# Reading mutations in a minibinder against a bacterial four-helix bundle

The target is a bacterial four-helix bundle protein: MFVRLVYKFEKLEVWKLALDYLERVYEYSGALPEDEKFNLVSQWRRAATSVCLNIAEGSSGGSDKVQRRFLGIALRSLIETVAILKIVEKRKMLPADRLNEMYRDSQTLAKKLYAFKTYLENKDGSFREPEAEYDSNWLIDWHDESE

The starting design is a 70-residue minibinder: QEFIFSDDPDDAEDEAKKILQQLLNMNGDPETLEKKKKIAEQIMANPKLSEDIKEDARLLYAIVEIEESQ

Computed backbone of the complex, before any changes:
């Protein structure tokens, strides 16, 4: 039986968290007023997608300097989603429990992105990128032996 | 809490890296968050430090502001 190739970025904790965050953005932005479809909905989904895409692109760069740059861009995109959350909150477009959930998730992701970025800055053993597995290969072959 | 960086730019750079890592791990009570912001501002304003470390300080500052908004 065939198994799908797994990219290196797919194993990163920050990638998994960013995908979950993006899923929440899609869910909650769907509750915004219809006249925001091409405004706040579009901008919110674009910014949250950018977080994921920059994590993935940074993992492909081959150098820690390149990866740090893309993690910085991902962080800025995440901050943009928080700014959109503030607009949504001010305009009372979502209930407080959903806003608070989004704020908590954004804070968790921001801290982990920052920790990863600074880990790459100082790889003398002061920090470790937890749970991440690296190799130099962009693609990892995987086979399910039970098939 | 005031940090006085070494006159040697390489030593100052290493000191700033260590401080930024420590600040990320500190507790998030309001007094501590304000101290994090002040230290980040000192790093951003220090002409001996690289633009890379100043960018890290700006990002930490933004993360702290997210935490304050909770």
């Amino acid at each position: 039986m065939f198994v799908r190739l797994v990219y290196k970025f797919e194993k990163l904790e920050v990638w998994k968290l960013a995908l979950d965050y993006l899923e929440r953005v899609y869910e909650y932005s769907g509750a915004l007023p219809e006249d925001e479809k091409f405004n706040l909905v579009s901008q919110w989904r674009r910014a949250a997608t950018s977080v994921c895409l920059n994590i993935a692109e940074g993992s492909s760069g081959g150098s820690d300097k390149v990866q740090r740059r893309f993690l910085g861009i991902a962080l800025r995109s995440l901050i943009e989603t928080v700014a959109i959350l503030k607009i949504v909150e001010k305009r009372k477009m979502l209930p407080a429990d959903r806003l608070n959930e989004m704020y908590r998730d954004s804070q968790t992701l921001a801290k982990k992105l920052y920790a990863f970025k600074t880990y790459l800055e100082n790889k003398d053993g002061s920090f470790r990128e937890p749970e991440a597995e690296y190799d130099s290969n962009w693609l990892i072959d995987w086979h399910d032996e039970s098939e | 809490q005031e940090f006085i960086f070494s006159d040697d730019p390489d030593d100052a750079e290493d000191e700033a890296k260590k401080i930024l890592q420590q600040l990320l791990n500190m507790n998030g009570d309001p007094e501590t968050l304000e101290k994090k912001k002040k230290i980040a501002e000192q790093i951003m304003a220090n002409p001996k430090l690289s633009e890379d470390i100043k960018e890290d300080a700006r990002l930490l500052y933004a993360i702290v502001e997210i935490e304050e908004s909770q």

The site lies on the target's helices, where L75, I79, V82, A110 and Y114 offer nonpolar surface, bordered by the charged R76, K86, K111 and K117. The binder meets it with helix 3 and part of helix 1.

Every structure here is computed, as is every verdict on whether a mutation strengthens, weakens or preserves binding. Each variant is made from and compared with the incumbent, the best design so far. Mutations always refer to the binder.

## 1. D56P

D56P is disfavored by the calculation. In helix 3, D56 forms a salt bridge with target K117 and hydrogen-bonds through its backbone to target Y114. Proline removes the charge and probably distorts the helix; no reliable pose emerges.

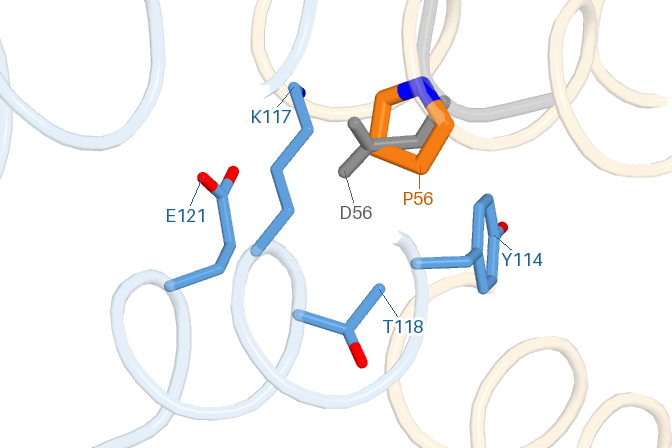
D56P is overlaid on the earlier pose near target Y114, K117 and E121, with old side chains gray, new ones orange and target residues blue throughout the close-ups. Throughout, dashed lines are the polar contacts of just the one model drawn; a bond that most other predictions lack is treated as absent in the text.

## 2. L24P and D52Q

This pair is predicted to bind more weakly. L24 rests against target K111, Y114 and A115, while D52 has no lasting partner. The variant's placement is uncertain. Proline could disrupt helix 1, but the two effects cannot be separated.

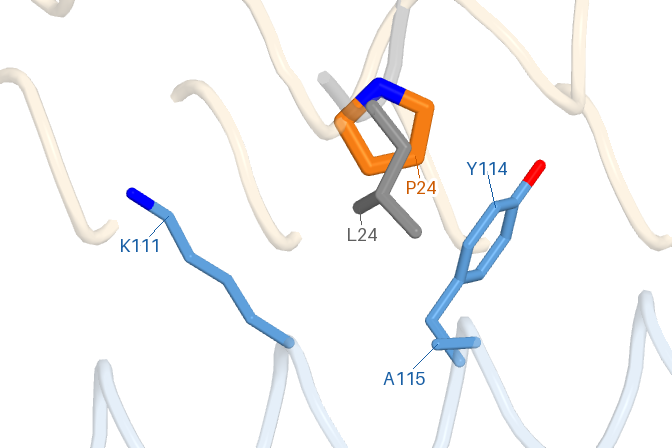
L24P is overlaid on the earlier pose beside target K111, Y114 and A115.

## 3. Q21R and Q22R

The calculation favors Q21R with Q22R, and both are carried forward. In helix 1, Q21 hydrogen-bonds to target N122 and touches F127; after a shift in pose, R21 only grazes target A115, T118 and Y119. Position 22 has no steady contact either way. These contacts do not explain the gain.

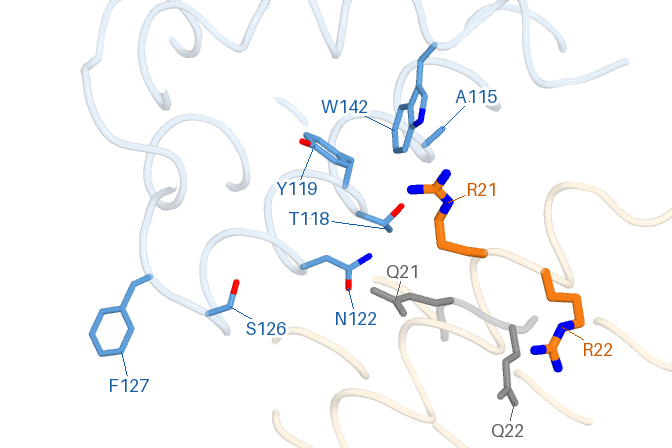
Q21R and Q22R are shown with target residues including T118, Y119, N122 and F127.

## 4. L24N

L24N is predicted to bind much more tightly and becomes the incumbent. Asparagine gives up leucine's contact with target A115, still lies against Y114, and hydrogen-bonds to the backbone of K111. Elsewhere, binder D52 gains a salt bridge with target R68, although binder K36 approaches the like-charged target K111. The new hydrogen bond plausibly fixes helix 1 more precisely than nonpolar contact can.

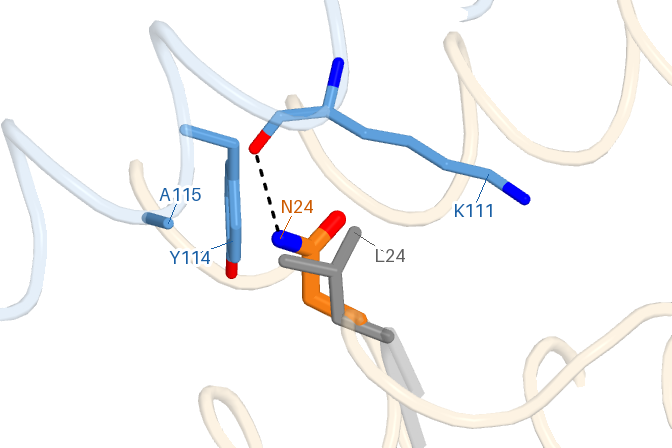
L24N is shown beside target K111, Y114 and A115.

## 5. E2K and K18V

With E2K and K18V, the design is expected to be a weaker binder. Loop position 2 stays unengaged, while V18, unlike the lysine, touches target F127 and E129. The pose moves: binder I39 reaches target W142, and binder R21 leaves target T118. New contacts need not compensate for a displaced interface.

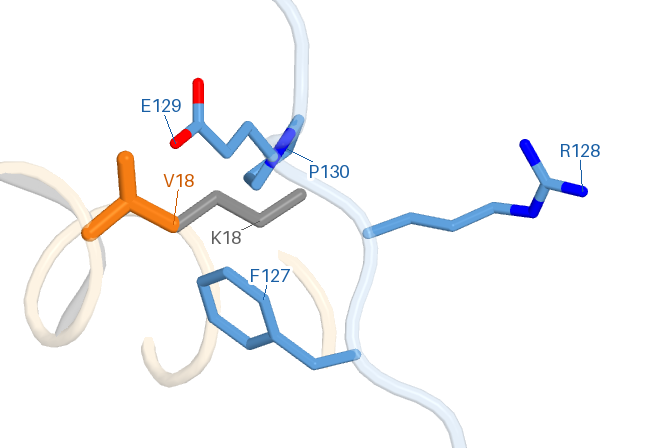
K18V is shown near target F127 and E129, with the old binder overlaid on the new pose.

## 6. E67Q

E67Q leaves predicted binding about the same, so the incumbent stays. Glutamine keeps helix 3 against target Q107 but loses the salt bridge to target K111, whose close approach to binder K36 also disappears. These changes may cancel, or the bridge may contribute little.

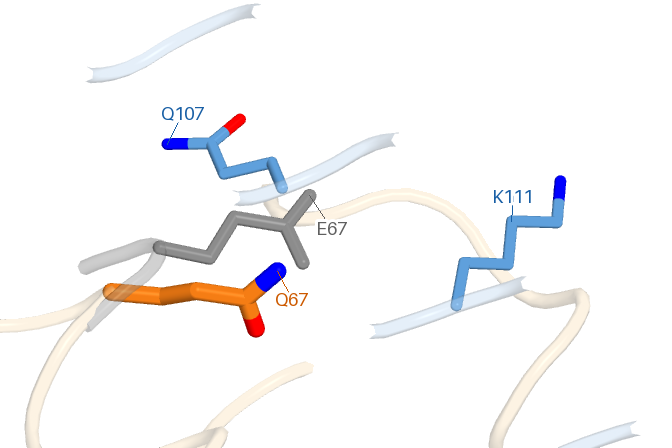
E67Q is shown beside target Q107 and K111.

## 7. A62P

The calculation strongly disfavors A62P. A62 merely brushes target I79, yet the variant has no dependable pose. Proline lacks the backbone NH that a helix needs, so it probably damages helix 3, which supports much of the interface.

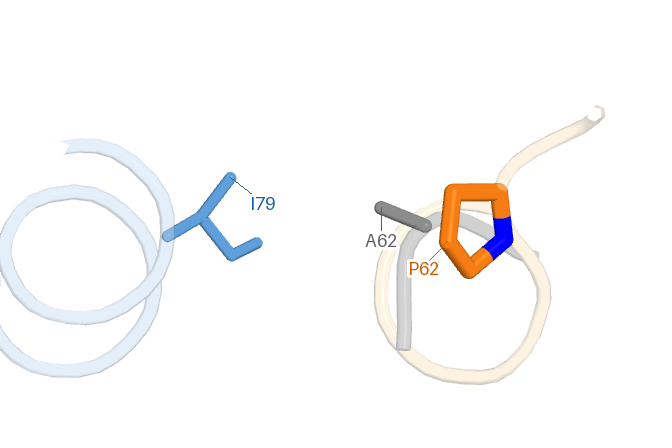
A62P is overlaid on the earlier pose beside target I79.

## 8. Q1G and K17N

Q1G with K17N is expected to be a stronger binder, and both mutations enter the incumbent. Position 1 has no steady contact before or after. In helix 1, K17 lies against target E121, whereas N17 hydrogen-bonds to the backbone of target T118. That bond is a plausible cause, though K17N is not tested alone.

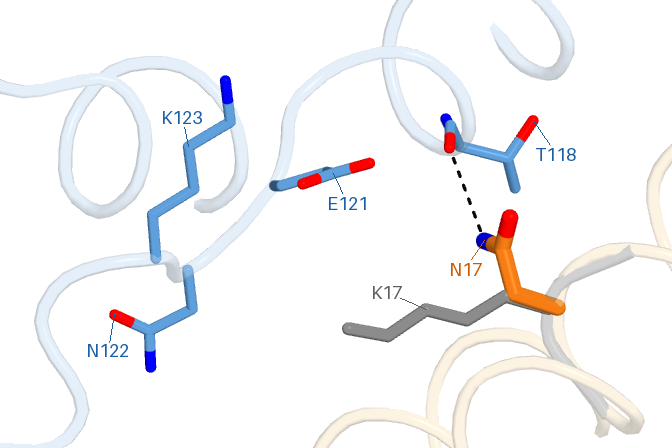
K17N is shown near target T118, E121, N122 and K123.

## 9. N24D

N24D is predicted to bind far more weakly, and its pose is unreliable. Aspartate has nearly asparagine's shape but lacks the amide NH2 that can donate a hydrogen bond to the backbone carbonyl of target K111. Losing that donor and placing a charge against target Y114 probably outweigh any attraction to the lysine.

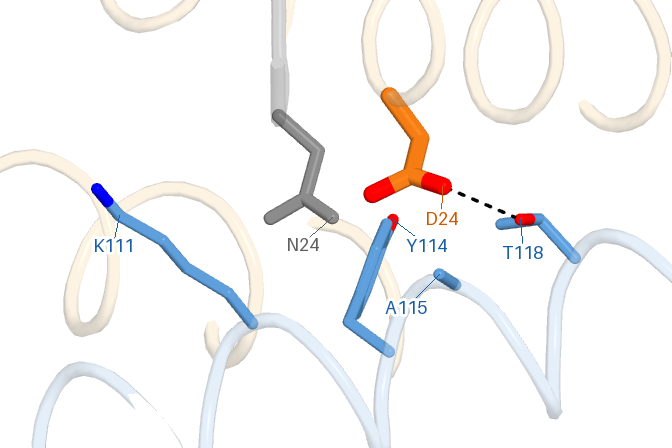
N24D is shown with target K111, Y114, A115 and T118.

## 10. I4N and E67Q

Predicted binding is essentially unchanged by I4N with E67Q, and neither is kept. Loop position 4 finds no steady partner, and both residues at 67 touch target Q107. As in variant 6, the charge at 67 appears dispensable.

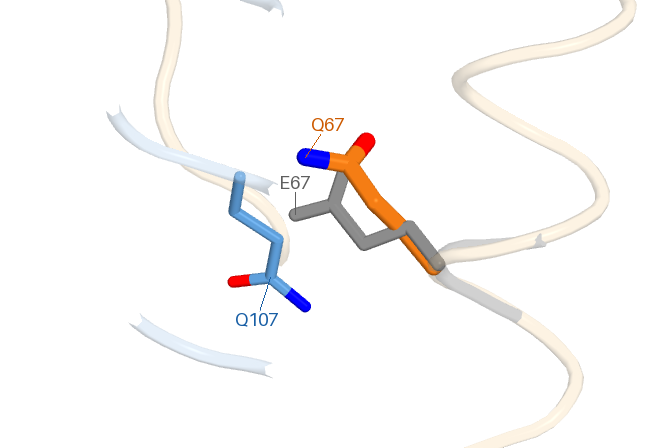
E67Q is shown beside target Q107, with the old binder overlaid on the new pose.

## 11. D56A

D56A is heavily disfavored by the calculation. In this incumbent, D56 forms salt bridges with target R68 and K117, touches T118 and keeps its backbone bond to Y114. Alanine suits a helix well, so the loss of a reliable pose points to the missing carboxylate.

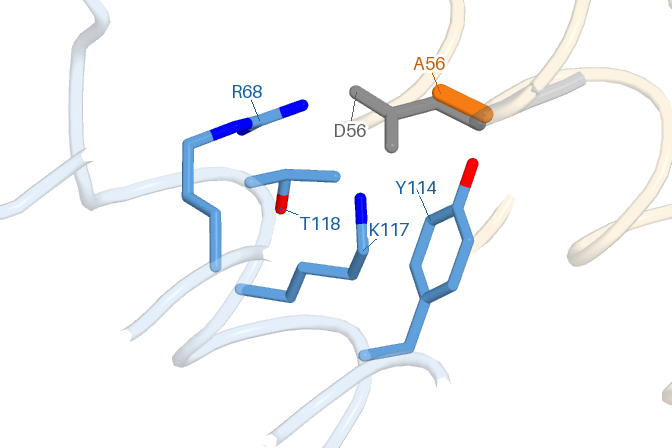
D56A is overlaid on the earlier pose among target R68, Y114, K117 and T118.

## 12. N17K and K18V

N17K with K18V is predicted to bind more weakly. K17 exchanges the hydrogen bond to target T118 for a salt bridge with target E121, while position 18 stays unengaged. In the shifted pose, binder R21 reaches target N122, but binder N24 loses packing against target K111 and binder D56 nears the negative target E121. This fits a preference for N17, although K18V may share the blame.

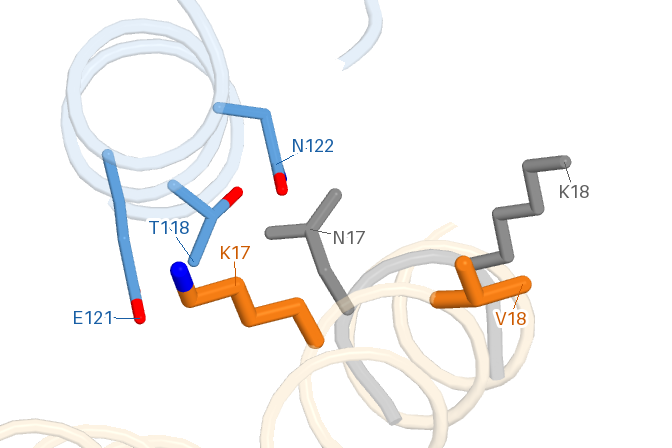
N17K and K18V are shown with target T118, E121 and N122.

## 13. K18V and K38S

A much weaker binder is expected from K18V with K38S. Neither position, in helices 1 and 2 respectively, holds a steady target contact before or after. Yet the pose shifts, separating binder D52, L59 and I66 from target R68, R76 and I79, respectively. Valine and serine favor helices less than lysine does, so the effect may be indirect.

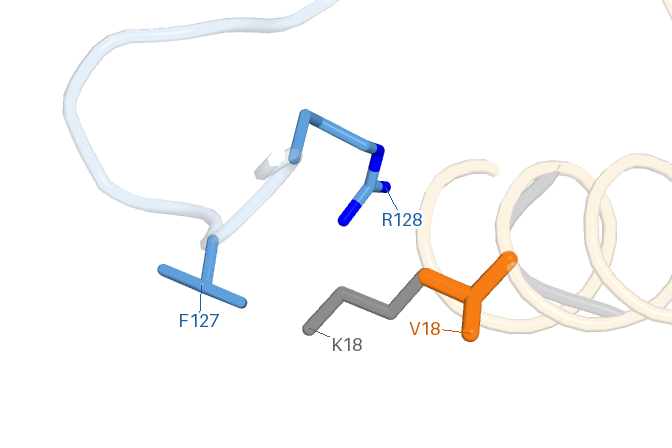
K18V is shown near target F127 and R128, with the old binder overlaid on the new pose.

## 14. E55L and I66L

The calculation strongly disfavors E55L with I66L, and finds no convincing pose. E55 forms a salt bridge with target R76, which leucine cannot replace. I66 fits against target I79 and V82, where leucine's different branching may matter. Either change to helix 3 could be responsible.

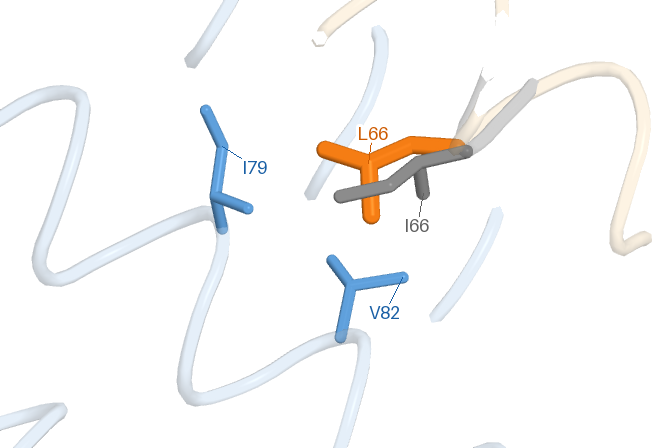
I66L is overlaid on the earlier pose beside target I79 and V82.

## 15. D56Y and I63M

D56Y with I63M is predicted to bind much more weakly, with no trustworthy placement. Tyrosine puts a bulky, neutral ring where aspartate pairs with target R68 and K117. Flexible methionine replaces an isoleucine nestled against target A110 and Y114. Variant 11 suggests that losing D56 could suffice, so I63M remains unjudged.

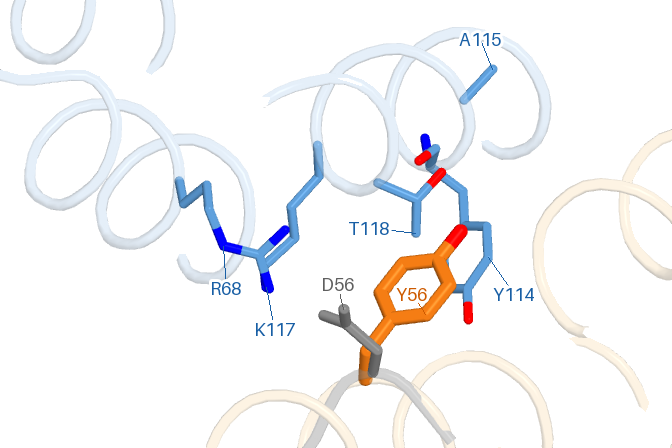
D56Y is overlaid on the earlier pose near target R68, Y114 and K117.

## 16. N24L

The reversion N24L is expected to be a far weaker binder. Leucine regains target A115 but cannot hydrogen-bond to the backbone of target K111. The pose shifts, and although binder A62 meets target I79, binder L59, I66 and S69 lose target R76, I79 and K86, respectively. Mirroring variant 4, this suggests that N24 helps position the whole binder.

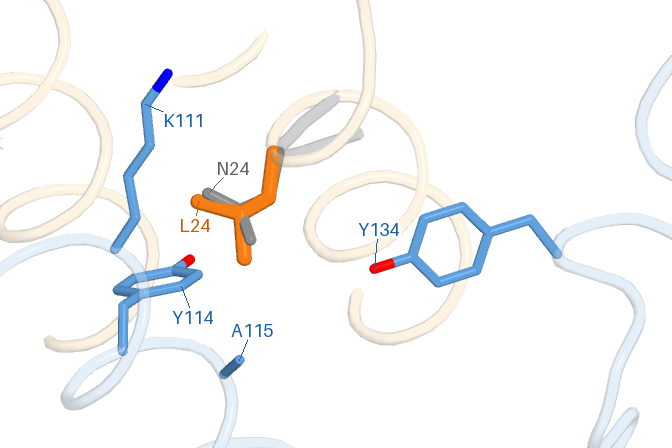
N24L is shown near target K111, Y114 and A115, with the old binder overlaid on the new pose.

## 17. R21H and N24L

R21H with N24L is strongly disfavored by the calculation. The incumbent's R21 leans on target T118 and its N24 bonds to target K111; replacing both leaves the pose uncertain. Because N24L alone carries a large predicted penalty, little can be inferred about histidine.

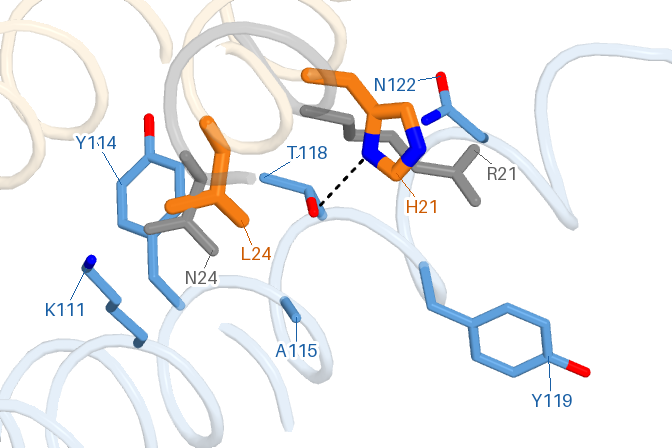
R21H and N24L are shown with target residues including K111, Y114 and T118.

## 18. E55R and L60M

Far weaker binding is predicted for E55R with L60M, which lacks a reliable pose. Arginine replaces a salt-bridge partner of target R76 with a like charge, and methionine replaces the leucine lying against target Y114. Repulsion is plausible and, with variant 14, suggests a preference for acid at 55, but neither variant isolates it.

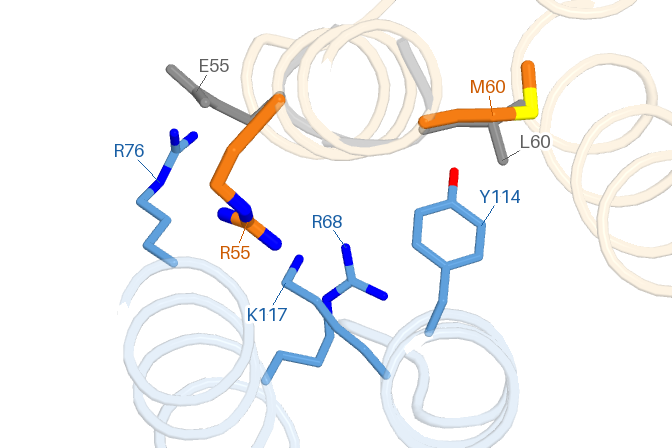
E55R and L60M are overlaid on the earlier pose near target R68, R76, Y114 and K117.

## 19. D56S

D56S is predicted to bind much more weakly. Serine retains the backbone bond to target Y114 and hydrogen-bonds to target K117, but the salt bridges are gone. As the pose moves, binder L59 loses target R76 and binder S69 loses target K86. A neutral hydrogen bond appears to be a poor substitute for charge here.

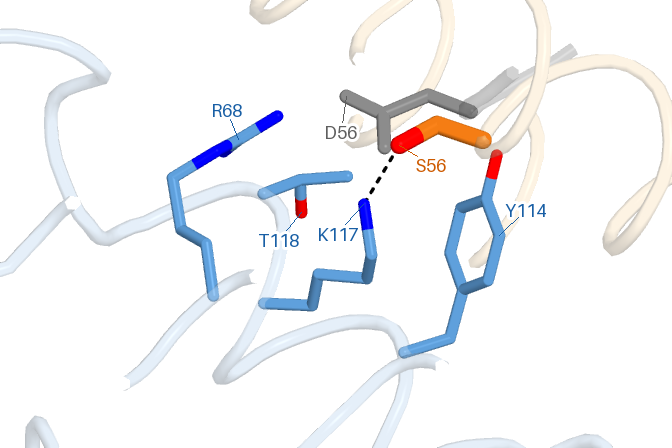
D56S is shown among target R68, Y114, K117 and T118.

## The final design

Variant 8 is the best design overall, carrying Q1G, K17N, Q21R, Q22R and L24N. It has a confidently modelled interface and is predicted to bind far more tightly than the start.

Its sequence is: GEFIFSDDPDDAEDEANKILRRLNNMNGDPETLEKKKKIAEQIMANPKLSEDIKEDARLLYAIVEIEESQ

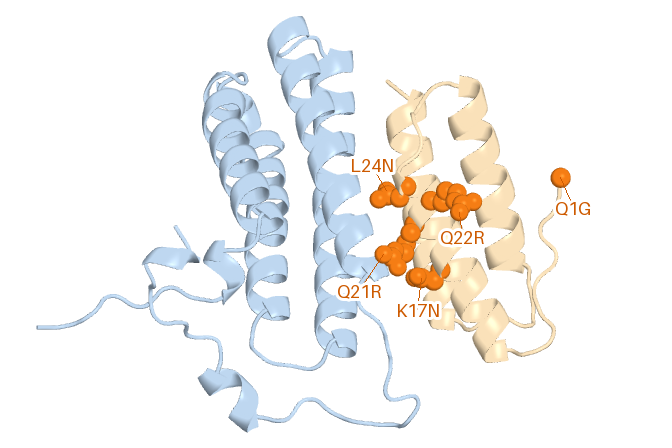
The final complex shows the target in pale blue, the binder in pale orange and side chains that differ from the start as orange spheres.

## What this target wants

The predictions favor an intact helix 3 that presents nonpolar side chains, L59, L60, I63 and I66, to the surface around target L75, I79, V82, A110 and Y114. Their exact identities are not tested separately. Beside them, binder D52, E55 and D56 supply negative charge to target R68, R76 and K117. The evidence is strongest for D56, where every replacement tried is disfavored.

On helix 1, the calculation clearly prefers asparagine at 24, bonded to the backbone of target K111, over leucine or aspartate. More tentatively, it favors N17 and R21 against target T118. Binder position 67 accepts glutamate or glutamine.

The predictions argue against proline in the contacting helices, removing the charge at 56, and losing the amide at 24. Replacing E55 or introducing V18 also warrants caution, though each is disfavored only in combination with other mutations.